Fifteen rounds of changes to a minibinder against a DUF305 domain protein

The target is a DUF305 domain-containing protein from Kibdelosporangium, and the binder is a 65-residue minibinder.

Target sequence: MLGHMTHRASKIIAVLSACVLAGCTSEPPATQPTTTPPPAPTTTTTTTTTTVPPTTSRVPRQIEPLPGGKKIAPTLCRQAQFSMHSAVVGWHGVATAYVQNNQPVPDRSWEETVRVAPDFKEGPMRQRPLLIQAGVPENHVVIKDLDAFLAAVEEELEVARTKNEAKVLEVDRKLRDARDNFAESCGAIQS

Starting binder sequence: MYKIMKDLITKYENGEPFDEKEIKSVFQPPPQEELDKITDDDFDEMFDMFDKVADMFTELAKEAQ

In silico complex, binder last:
Amino acid sequence: MLGHMTHRASKIIAVLSACVLAGCTSEPPATQPTTTPPPAPTTTTTTTTTTVPPTTSRVPRQIEPLPGGKKIAPTLCRQAQFSMHSAVVGWHGVATAYVQNNQPVPDRSWEETVRVAPDFKEGPMRQRPLLIQAGVPENHVVIKDLDAFLAAVEEELEVARTKNEAKVLEVDRKLRDARDNFAESCGAIQS
Amino acid sequence: MYKIMKDLITKYENGEPFDEKEIKSVFQPPPQEELDKITDDDFDEMFDMFDKVADMFTELAKEAQ
Repeated sequence: MLGHMTHRASKIIAVLSACVLAGCTSEPPATQPTTTPPPAPTTTTTTTTTTVPPTTSRVPRQIEPLPGGKKIAPTLCRQAQFSMHSAVVGWHGVATAYVQNNQPVPDRSWEETVRVAPDFKEGPMRQRPLLIQAGVPENHVVIKDLDAFLAAVEEELEVARTKNEAKVLEVDRKLRDARDNFAESCGAIQS
Repeated sequence: MYKIMKDLITKYENGEPFDEKEIKSVFQPPPQEELDKITDDDFDEMFDMFDKVADMFTELAKEAQ
């Protein structure tokens, strides 16, 4: 049991350590390294507003098969998905979580987003021609979903540049929707 | 990244302070050479861990007031 986690964790950490030090750190503090008390394992915390839209109701889409019913290697999808997951979690941590708890977004969060968010586009932009080379038509919904993610990152950048707190949750939704839409469409054509 | 995310979640659960480098690793995609070494099963576990890290960030924001 423990061996599974250890071996897989080591591989993943080695991969991620190679790129991590591109060097952004506007993480609002948790930055005060002043003591975190040991937790009682039970917290009856104020809930995050569970009033977020309860479900983006996800009606499954009909995804057009590739010509001849071909399937693509899952890694072609998953490498783009990695950046999409990173973008969603990153925006959540630096911006969305503050807004959800009625706290101002720290100035460092805006600055960090402007510096780092362009990097989230690199993987998907690299995968776009590879998907096409693997047989995905350029007008296929997979490509449209990938382009929607790229557009959502551009909106994230605009929101961060203008420090527009009123749009933080909208960008969060667009990033998550684009991630989930791509996972659905690319997943339907992968083997 | 799986170990980094797991360590972050464990530190949160234990009330320990976070390493700034660990948090930064969530924001940076790896280079293509490193991505090519990750298996599909490892990707699935990593995607699940991203969700847990997002939940952790939501809870941390509550605690910071």

No one has measured binding for any design here; the structures and the outcomes alike are computed predictions.

The first round makes two changes, Lys3→Glu in the binder's first helix and Lys21→Arg in its second. Following them, the complex with the target is predicted to be about equally stable, so the starting design remains the parent. Neither residue has a steady target contact before or after. Lys3→Glu reverses a charge and Lys21→Arg keeps one, but with no partner in reach, neither has an obvious way to matter. The binder's pose shifts a little, without clear benefit.

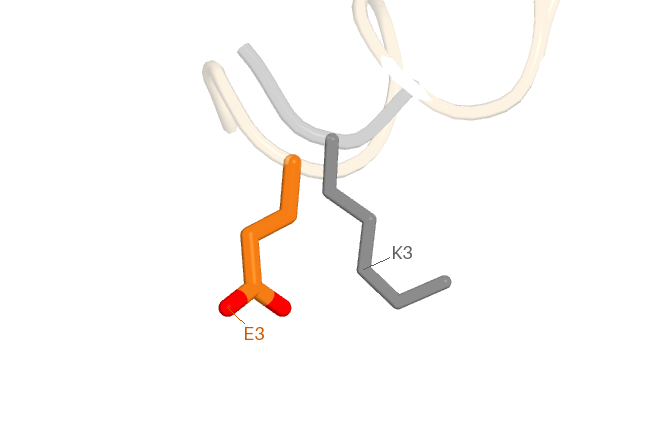
Lys3→Glu, with the old side chain in gray and the new one in orange; no residue of the target, which is blue in these close-ups, is near enough to be drawn. The close-ups each come from a single predicted structure, whose polar contacts are dashed; some don't hold up in repeat predictions, and the text doesn't count them.

The second round changes two loop residues of the binder, Phe18→Leu and Pro29→Arg. Carrying both, the binder forms a predicted interaction with the target that is far stronger than that of the parent, and this design becomes the new parent. Residue 18 has no steady target contact in either form. Pro29 rests against the target's Asp119, whereas Arg29 hydrogen-bonds to the target's Ser83. A plausible reason is that arginine brings polar, charged reach where proline has none, though the round doesn't separate the two changes.

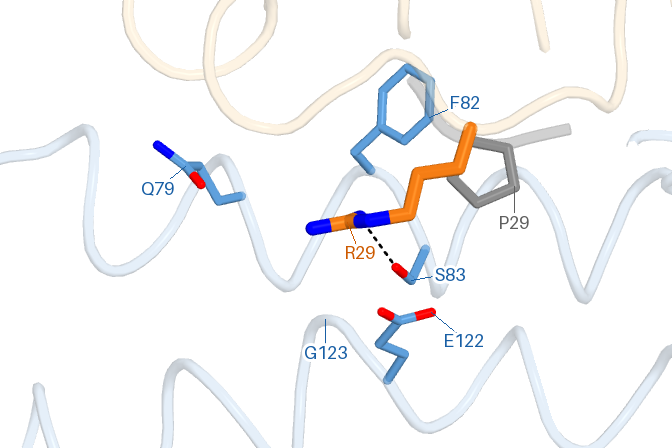
Pro29→Arg, the old binder laid onto the new pose, with target residues Gln79, Phe82, Ser83, Glu122 and Gly123.

The third round combines Glu20→Asn in helix 2, Pro30→Ala in the following loop, and Phe43→Tyr and Leu60→Phe in the long helix 4. Introduced into the binder together, they give a predicted affinity that is badly compromised, and the parent stands. Tyr43 keeps Phe43's contacts with the target's Arg78, Gln79 and Phe82, and Phe60 gains Ile13 and Tyr98. Ala30, however, loses the target's Phe82, and Asp40 lets go of Pro74. The smaller alanine may fill that spot less well, but four changes at once leave the blame unassigned.

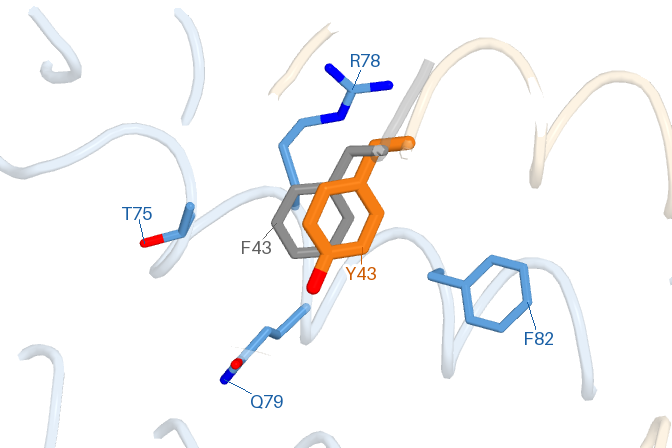
Phe43→Tyr, the old binder laid onto the new pose, with target residues Thr75, Arg78, Gln79 and Phe82.

The fourth round makes Leu18→Val in the loop and Leu35→Ser in helix 3. Following these changes, the complex is predicted to be far less stable, and the parent is kept. Residue 18 again touches nothing steadily. Leu35 lies against the target's Phe82; Ser35 gives that up, and its backbone hydrogen-bonds to Gln79 instead. Binder residues Gln32 and Asp36 both lose their hydrogen bonds to the same Gln79. Probably a small polar side chain is a poor substitute for leucine beside a phenylalanine.

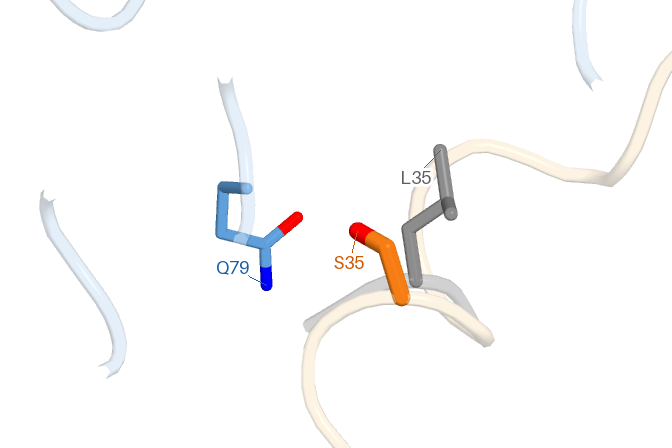
Leu35→Ser, the old binder laid onto the new pose, with target residue Gln79.

The fifth round pairs Val26→Ile, at the end of helix 2, with Leu60→Met in helix 4. Carrying them, the binder forms a predicted interaction that is stronger than that of the parent, and it takes over as parent. Neither original residue has a steady contact. Now the backbone of Ile26 hydrogen-bonds to the target's Ser86, and Met60 lies against Leu16. Methionine's long, flexible, nonpolar side chain plausibly suits a leucine neighbor, but the gain belongs to the pair.

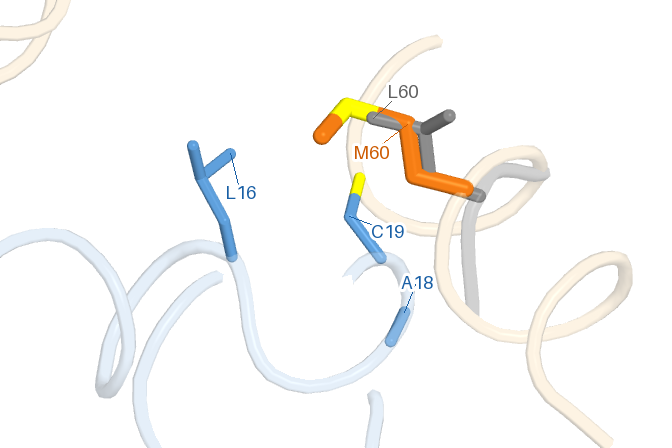
Leu60→Met, the old binder laid onto the new pose, with target residues Leu16, Ala18 and Cys19.

The sixth round makes Leu35→Ala in helix 3 and Phe47→Gln in helix 4. Introduced together, they give a predicted affinity that is severely compromised, so the parent is unchanged. Ala35 trades the target's Phe82 for Gln79. Phe47 sits against Gln81, Phe82 and His85; Gln47 keeps only His85, adding a hydrogen bond to it. That one polar contact likely doesn't repay the loss of nonpolar surface at both positions.

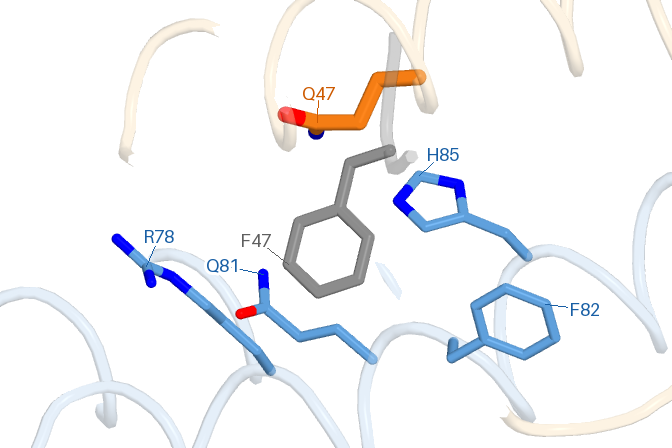
Phe47→Gln, with target residues Arg78, Gln81, Phe82 and His85.

The seventh round changes four residues: Glu20→Gln in helix 2, Arg29→Lys in the loop, and Phe43→Ile and Asp51→Glu in helix 4. Following them, the complex is predicted to be far less stable, and the parent stays. The binder no longer settles into a reliable position on the target, so its new contacts can't be read. In the parent, Arg29 lies against Glu122 and Gly123, and Phe43 covers Arg78, Gln79 and Phe82. Losing an aromatic ring at 43 may contribute, but nothing here isolates it.

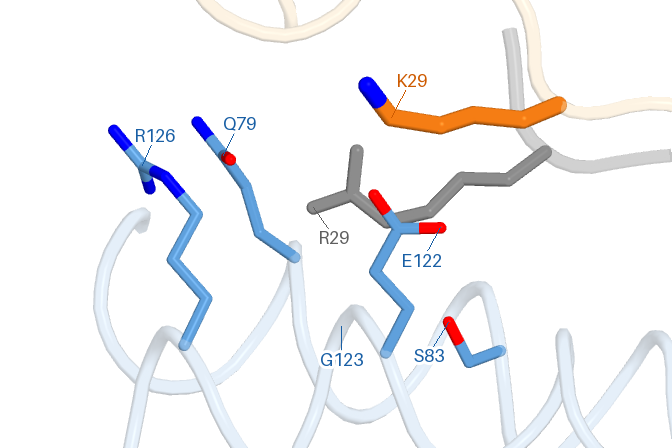
Arg29→Lys, the variant laid onto the earlier design's pose, with target residues Gln79, Ser83, Glu122, Gly123 and Arg126.

The eighth round puts four changes into helix 4: Asp40→Asn, Phe43→Ile, Phe50→Arg and Glu63→Met. Carrying them, the binder forms a predicted interaction far weaker than that of the parent, which is retained. Once more the placement is too uncertain to read. In the parent, Phe50 nestles among the target's Phe82, His85, Ser86 and Val89. Placing a charged arginine in such largely nonpolar company is a likely source of trouble, though it has three companions.

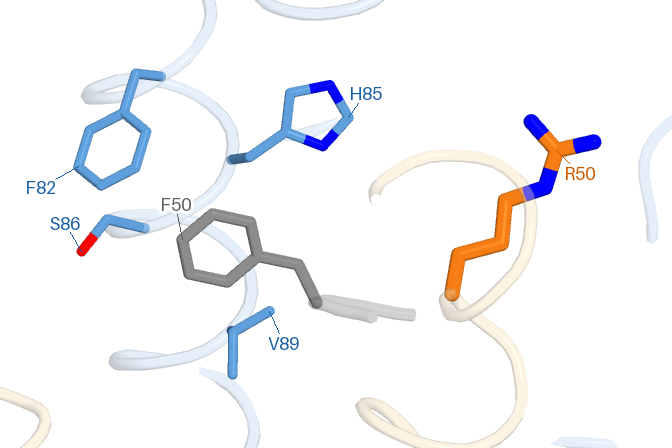
Phe50→Arg, the variant laid onto the earlier design's pose, with target residues Phe82, His85, Ser86 and Val89.

The ninth round makes two conservative changes, Thr39→Ser in the loop before helix 4 and Val53→Ile within that helix. Introduced into the binder, they give a predicted affinity that is improved, and the result is the new parent. The contacts don't explain why. Residue 39 touches nothing steadily, Ile53 meets the target's Val89 more lightly than Val53 did, and Phe57 loses Gly93. The one visible gain is a hydrogen bond from the backbone of Asp40 to the target's Arg78.

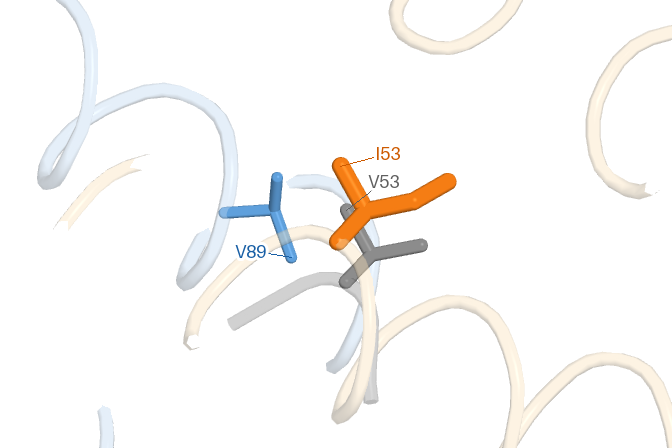
Val53→Ile, with target residue Val89.

The tenth round returns residue 29 to its original type, Arg29→Pro, and adds Lys62→Ala in helix 4. Following these changes, the complex is predicted to be far less stable, and the parent holds. Arg29 hydrogen-bonds to the target's Ser83 and lies along Glu122; Pro29 just grazes Phe82. Residue 62 brushes Asn101 either way. Gln32 and Asp36 also lose their hydrogen bonds to Gln79. Proline can't supply arginine's charge or side-chain hydrogen bonds, which is the likeliest reason for the drop.

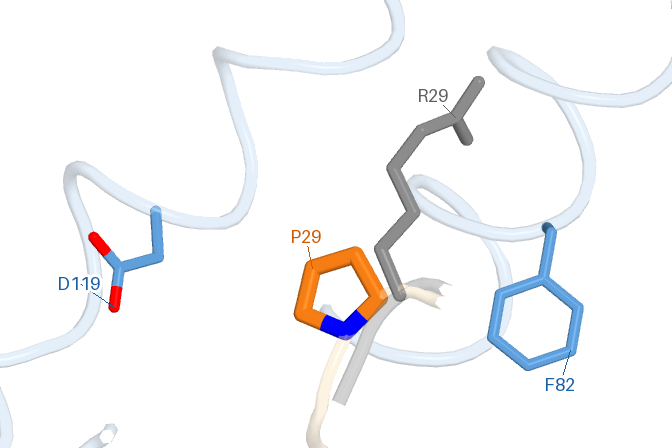
Arg29→Pro, the old binder laid onto the new pose, with target residues Phe82 and Asp119.

The eleventh round makes Ile23→Thr in helix 2 and Phe50→Ile in helix 4. Carrying both, the binder forms a predicted interaction weaker than that of the parent, which remains in place. Thr23 only skims the target's Val20. Ile50 keeps Phe82 and Val89 but loses His85 and Ser86, which Phe50 also reached. Isoleucine is nonpolar but smaller and lacks the ring, so it probably covers less of this patch. Elsewhere, Arg29 swaps Ser83 for the backbone of Gly123.

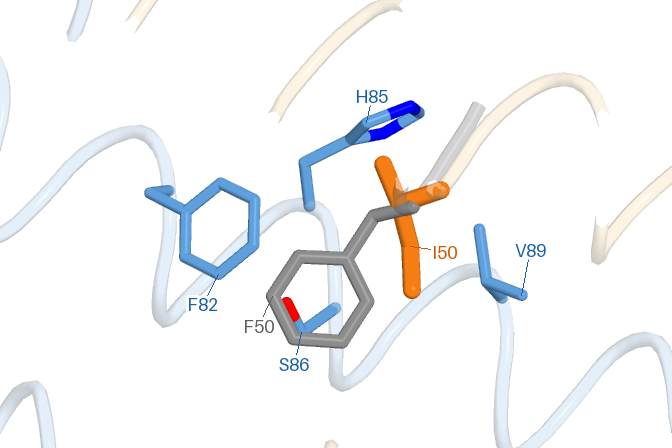
Phe50→Ile, with target residues Phe82, His85, Ser86 and Val89.

The twelfth round makes Arg29→Leu in the loop and Leu35→Val in helix 3. Introduced together, they give a predicted affinity that is heavily compromised, and the parent carries on. Leu29 has only glancing contacts with Gln79, Ser83, Gly123 and Arg126, in place of arginine's hydrogen bond to Ser83 and its contact with Glu122. Val35 still touches Phe82 and adds Arg78. The loss of a charged, hydrogen-bonding side chain at 29 is the more visible deficit, though not a proven cause.

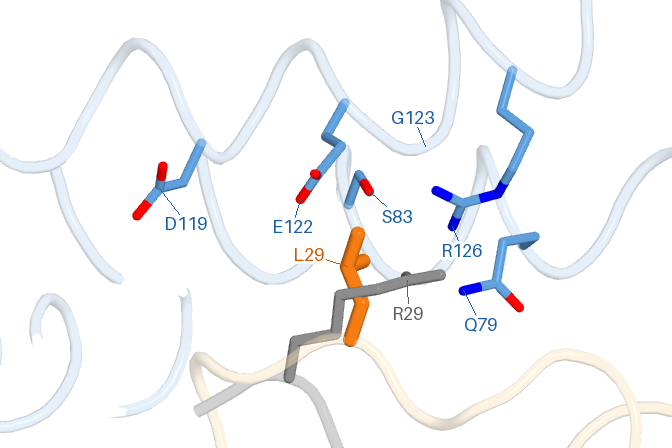
Arg29→Leu, with target residues Gln79, Ser83, Asp119, Glu122, Gly123 and Arg126.

The thirteenth round combines Glu20→Val in helix 2, Leu35→Phe in helix 3, and Ile53→Leu and Glu63→Ala in helix 4. Following them, the complex is predicted to be less stable, and the parent is kept. Val20 barely meets the target's Cys19, Phe35 holds Phe82 and adds Gln79, and residue 53 still only grazes Val89. Meanwhile Arg29 loses Ser83 and ends up near the like-charged Arg126, a plausible penalty that can't be pinned on any one change.

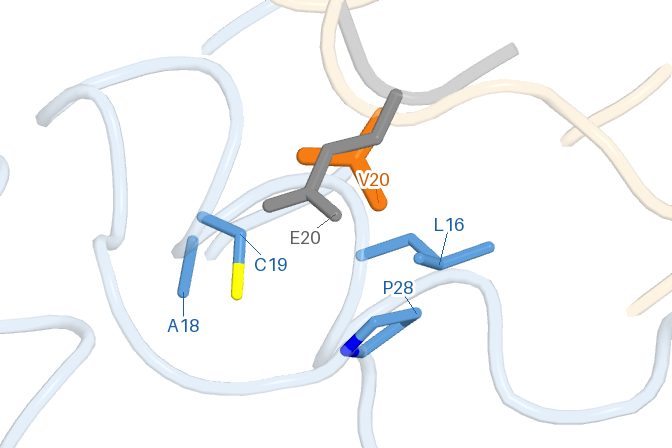
Glu20→Val, with target residues Leu16, Ala18, Cys19 and Pro28.

The fourteenth round makes Tyr2→Ile in helix 1, Asp19→Thr in the loop, Lys24→Arg in helix 2 and Ala54→Ser in helix 4. Carrying all four, the binder forms a predicted interaction stronger than that of the parent, and it becomes the new parent. Residues 2 and 19 stay clear of the target. Arg24 lies against Ala22 and hydrogen-bonds to its backbone, where Lys24 had no steady contact; Ser54 rests on Val89. Arginine's several hydrogen-bonding groups may help, despite the like charge of nearby Arg115.

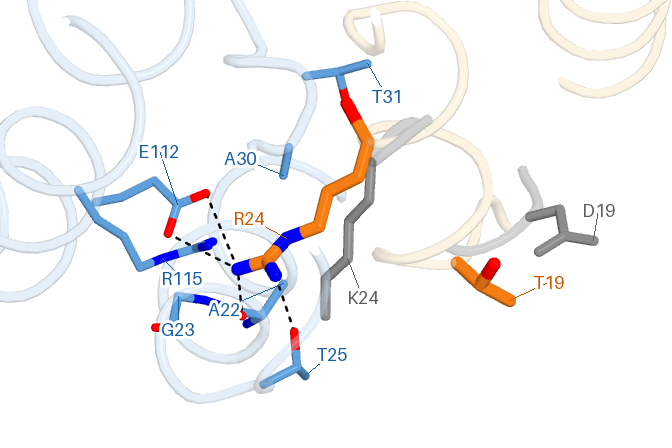
Lys24→Arg and Asp19→Thr, with target residues Ala22, Gly23, Thr25, Ala30, Thr31, Glu112 and Arg115.

The fifteenth round makes Glu16→Arg and Arg29→Ser in loops, Lys62→Leu in helix 4 and Gln65→Lys at the binder's end. Introduced together, they give a predicted affinity that is drastically compromised, so the parent stands. Ser29 merely brushes the target's Ser83, and Lys65 loses Gln65's hydrogen bond to the backbone of Asn101 and its contact with Gln103. Serine is probably too short to replace arginine, but the loss at 65 may weigh as well.

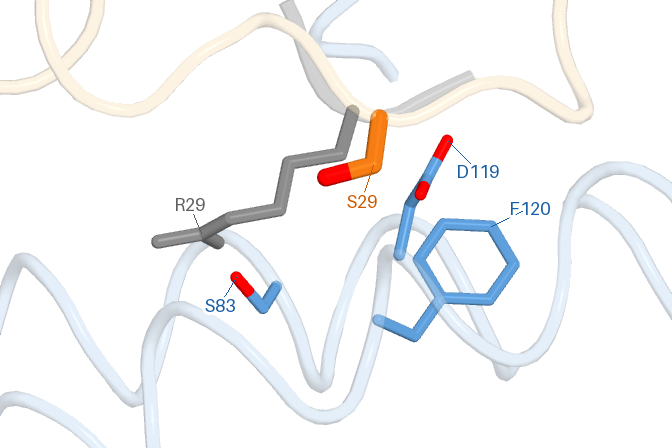
Arg29→Ser, the old binder laid onto the new pose, with target residues Ser83, Asp119 and Phe120.

The best design overall is therefore the one from the fourteenth round, predicted to bind far better than the start. It carries Tyr2→Ile, Phe18→Leu, Asp19→Thr, Lys24→Arg, Val26→Ile, Pro29→Arg, Thr39→Ser, Val53→Ile, Ala54→Ser and Leu60→Met.

Final binder sequence: MIKIMKDLITKYENGEPLTEKEIRSIFQRPPQEELDKISDDDFDEMFDMFDKISDMFTEMAKEAQ

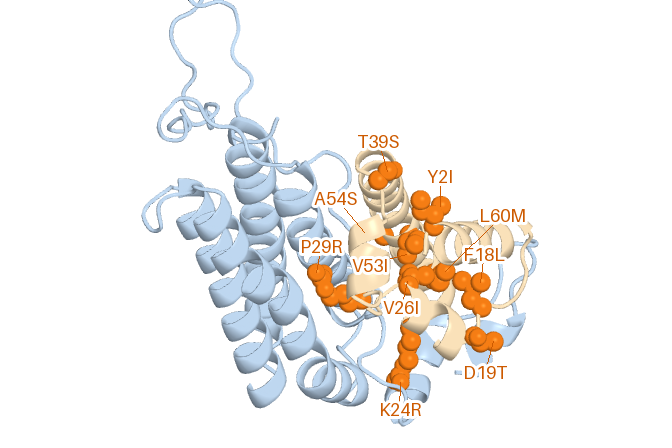
The whole final complex, target in pale blue and binder in pale orange, with the side chains that differ from the start shown as orange spheres.

What the predictions favor is a nonpolar, largely aromatic face on helix 4 of the binder. Phe43, Phe47 and Phe50 gather around the target's Phe82, with Arg78, His85 and Val89 close by. Every replacement tried at these three positions falls in a losing round, including Tyr43, which keeps its contacts, so phenylalanine is the safest choice; polar or charged side chains at 47 and 50 look especially risky. Position 35 favors leucine: serine, alanine, valine and phenylalanine all lose, though always alongside other changes.

At position 29 the predictions favor arginine, which can reach the target's Ser83 and sits near acidic Glu122. Proline, leucine, serine and even lysine all appear in far weaker designs, again never alone. Around it, Gln32 and Asp36 hydrogen-bond to the target's Gln79, and Asp44 pairs with Arg78; these were never changed, but they are worth keeping. At the edges, Arg24 and Met60 arrive with gains, and Gln65 is best left alone until it is tested by itself. Positions 3 and 21, which touch nothing, appear tolerant. Above all, avoid trading nonpolar surface around Phe82 for a single new hydrogen bond.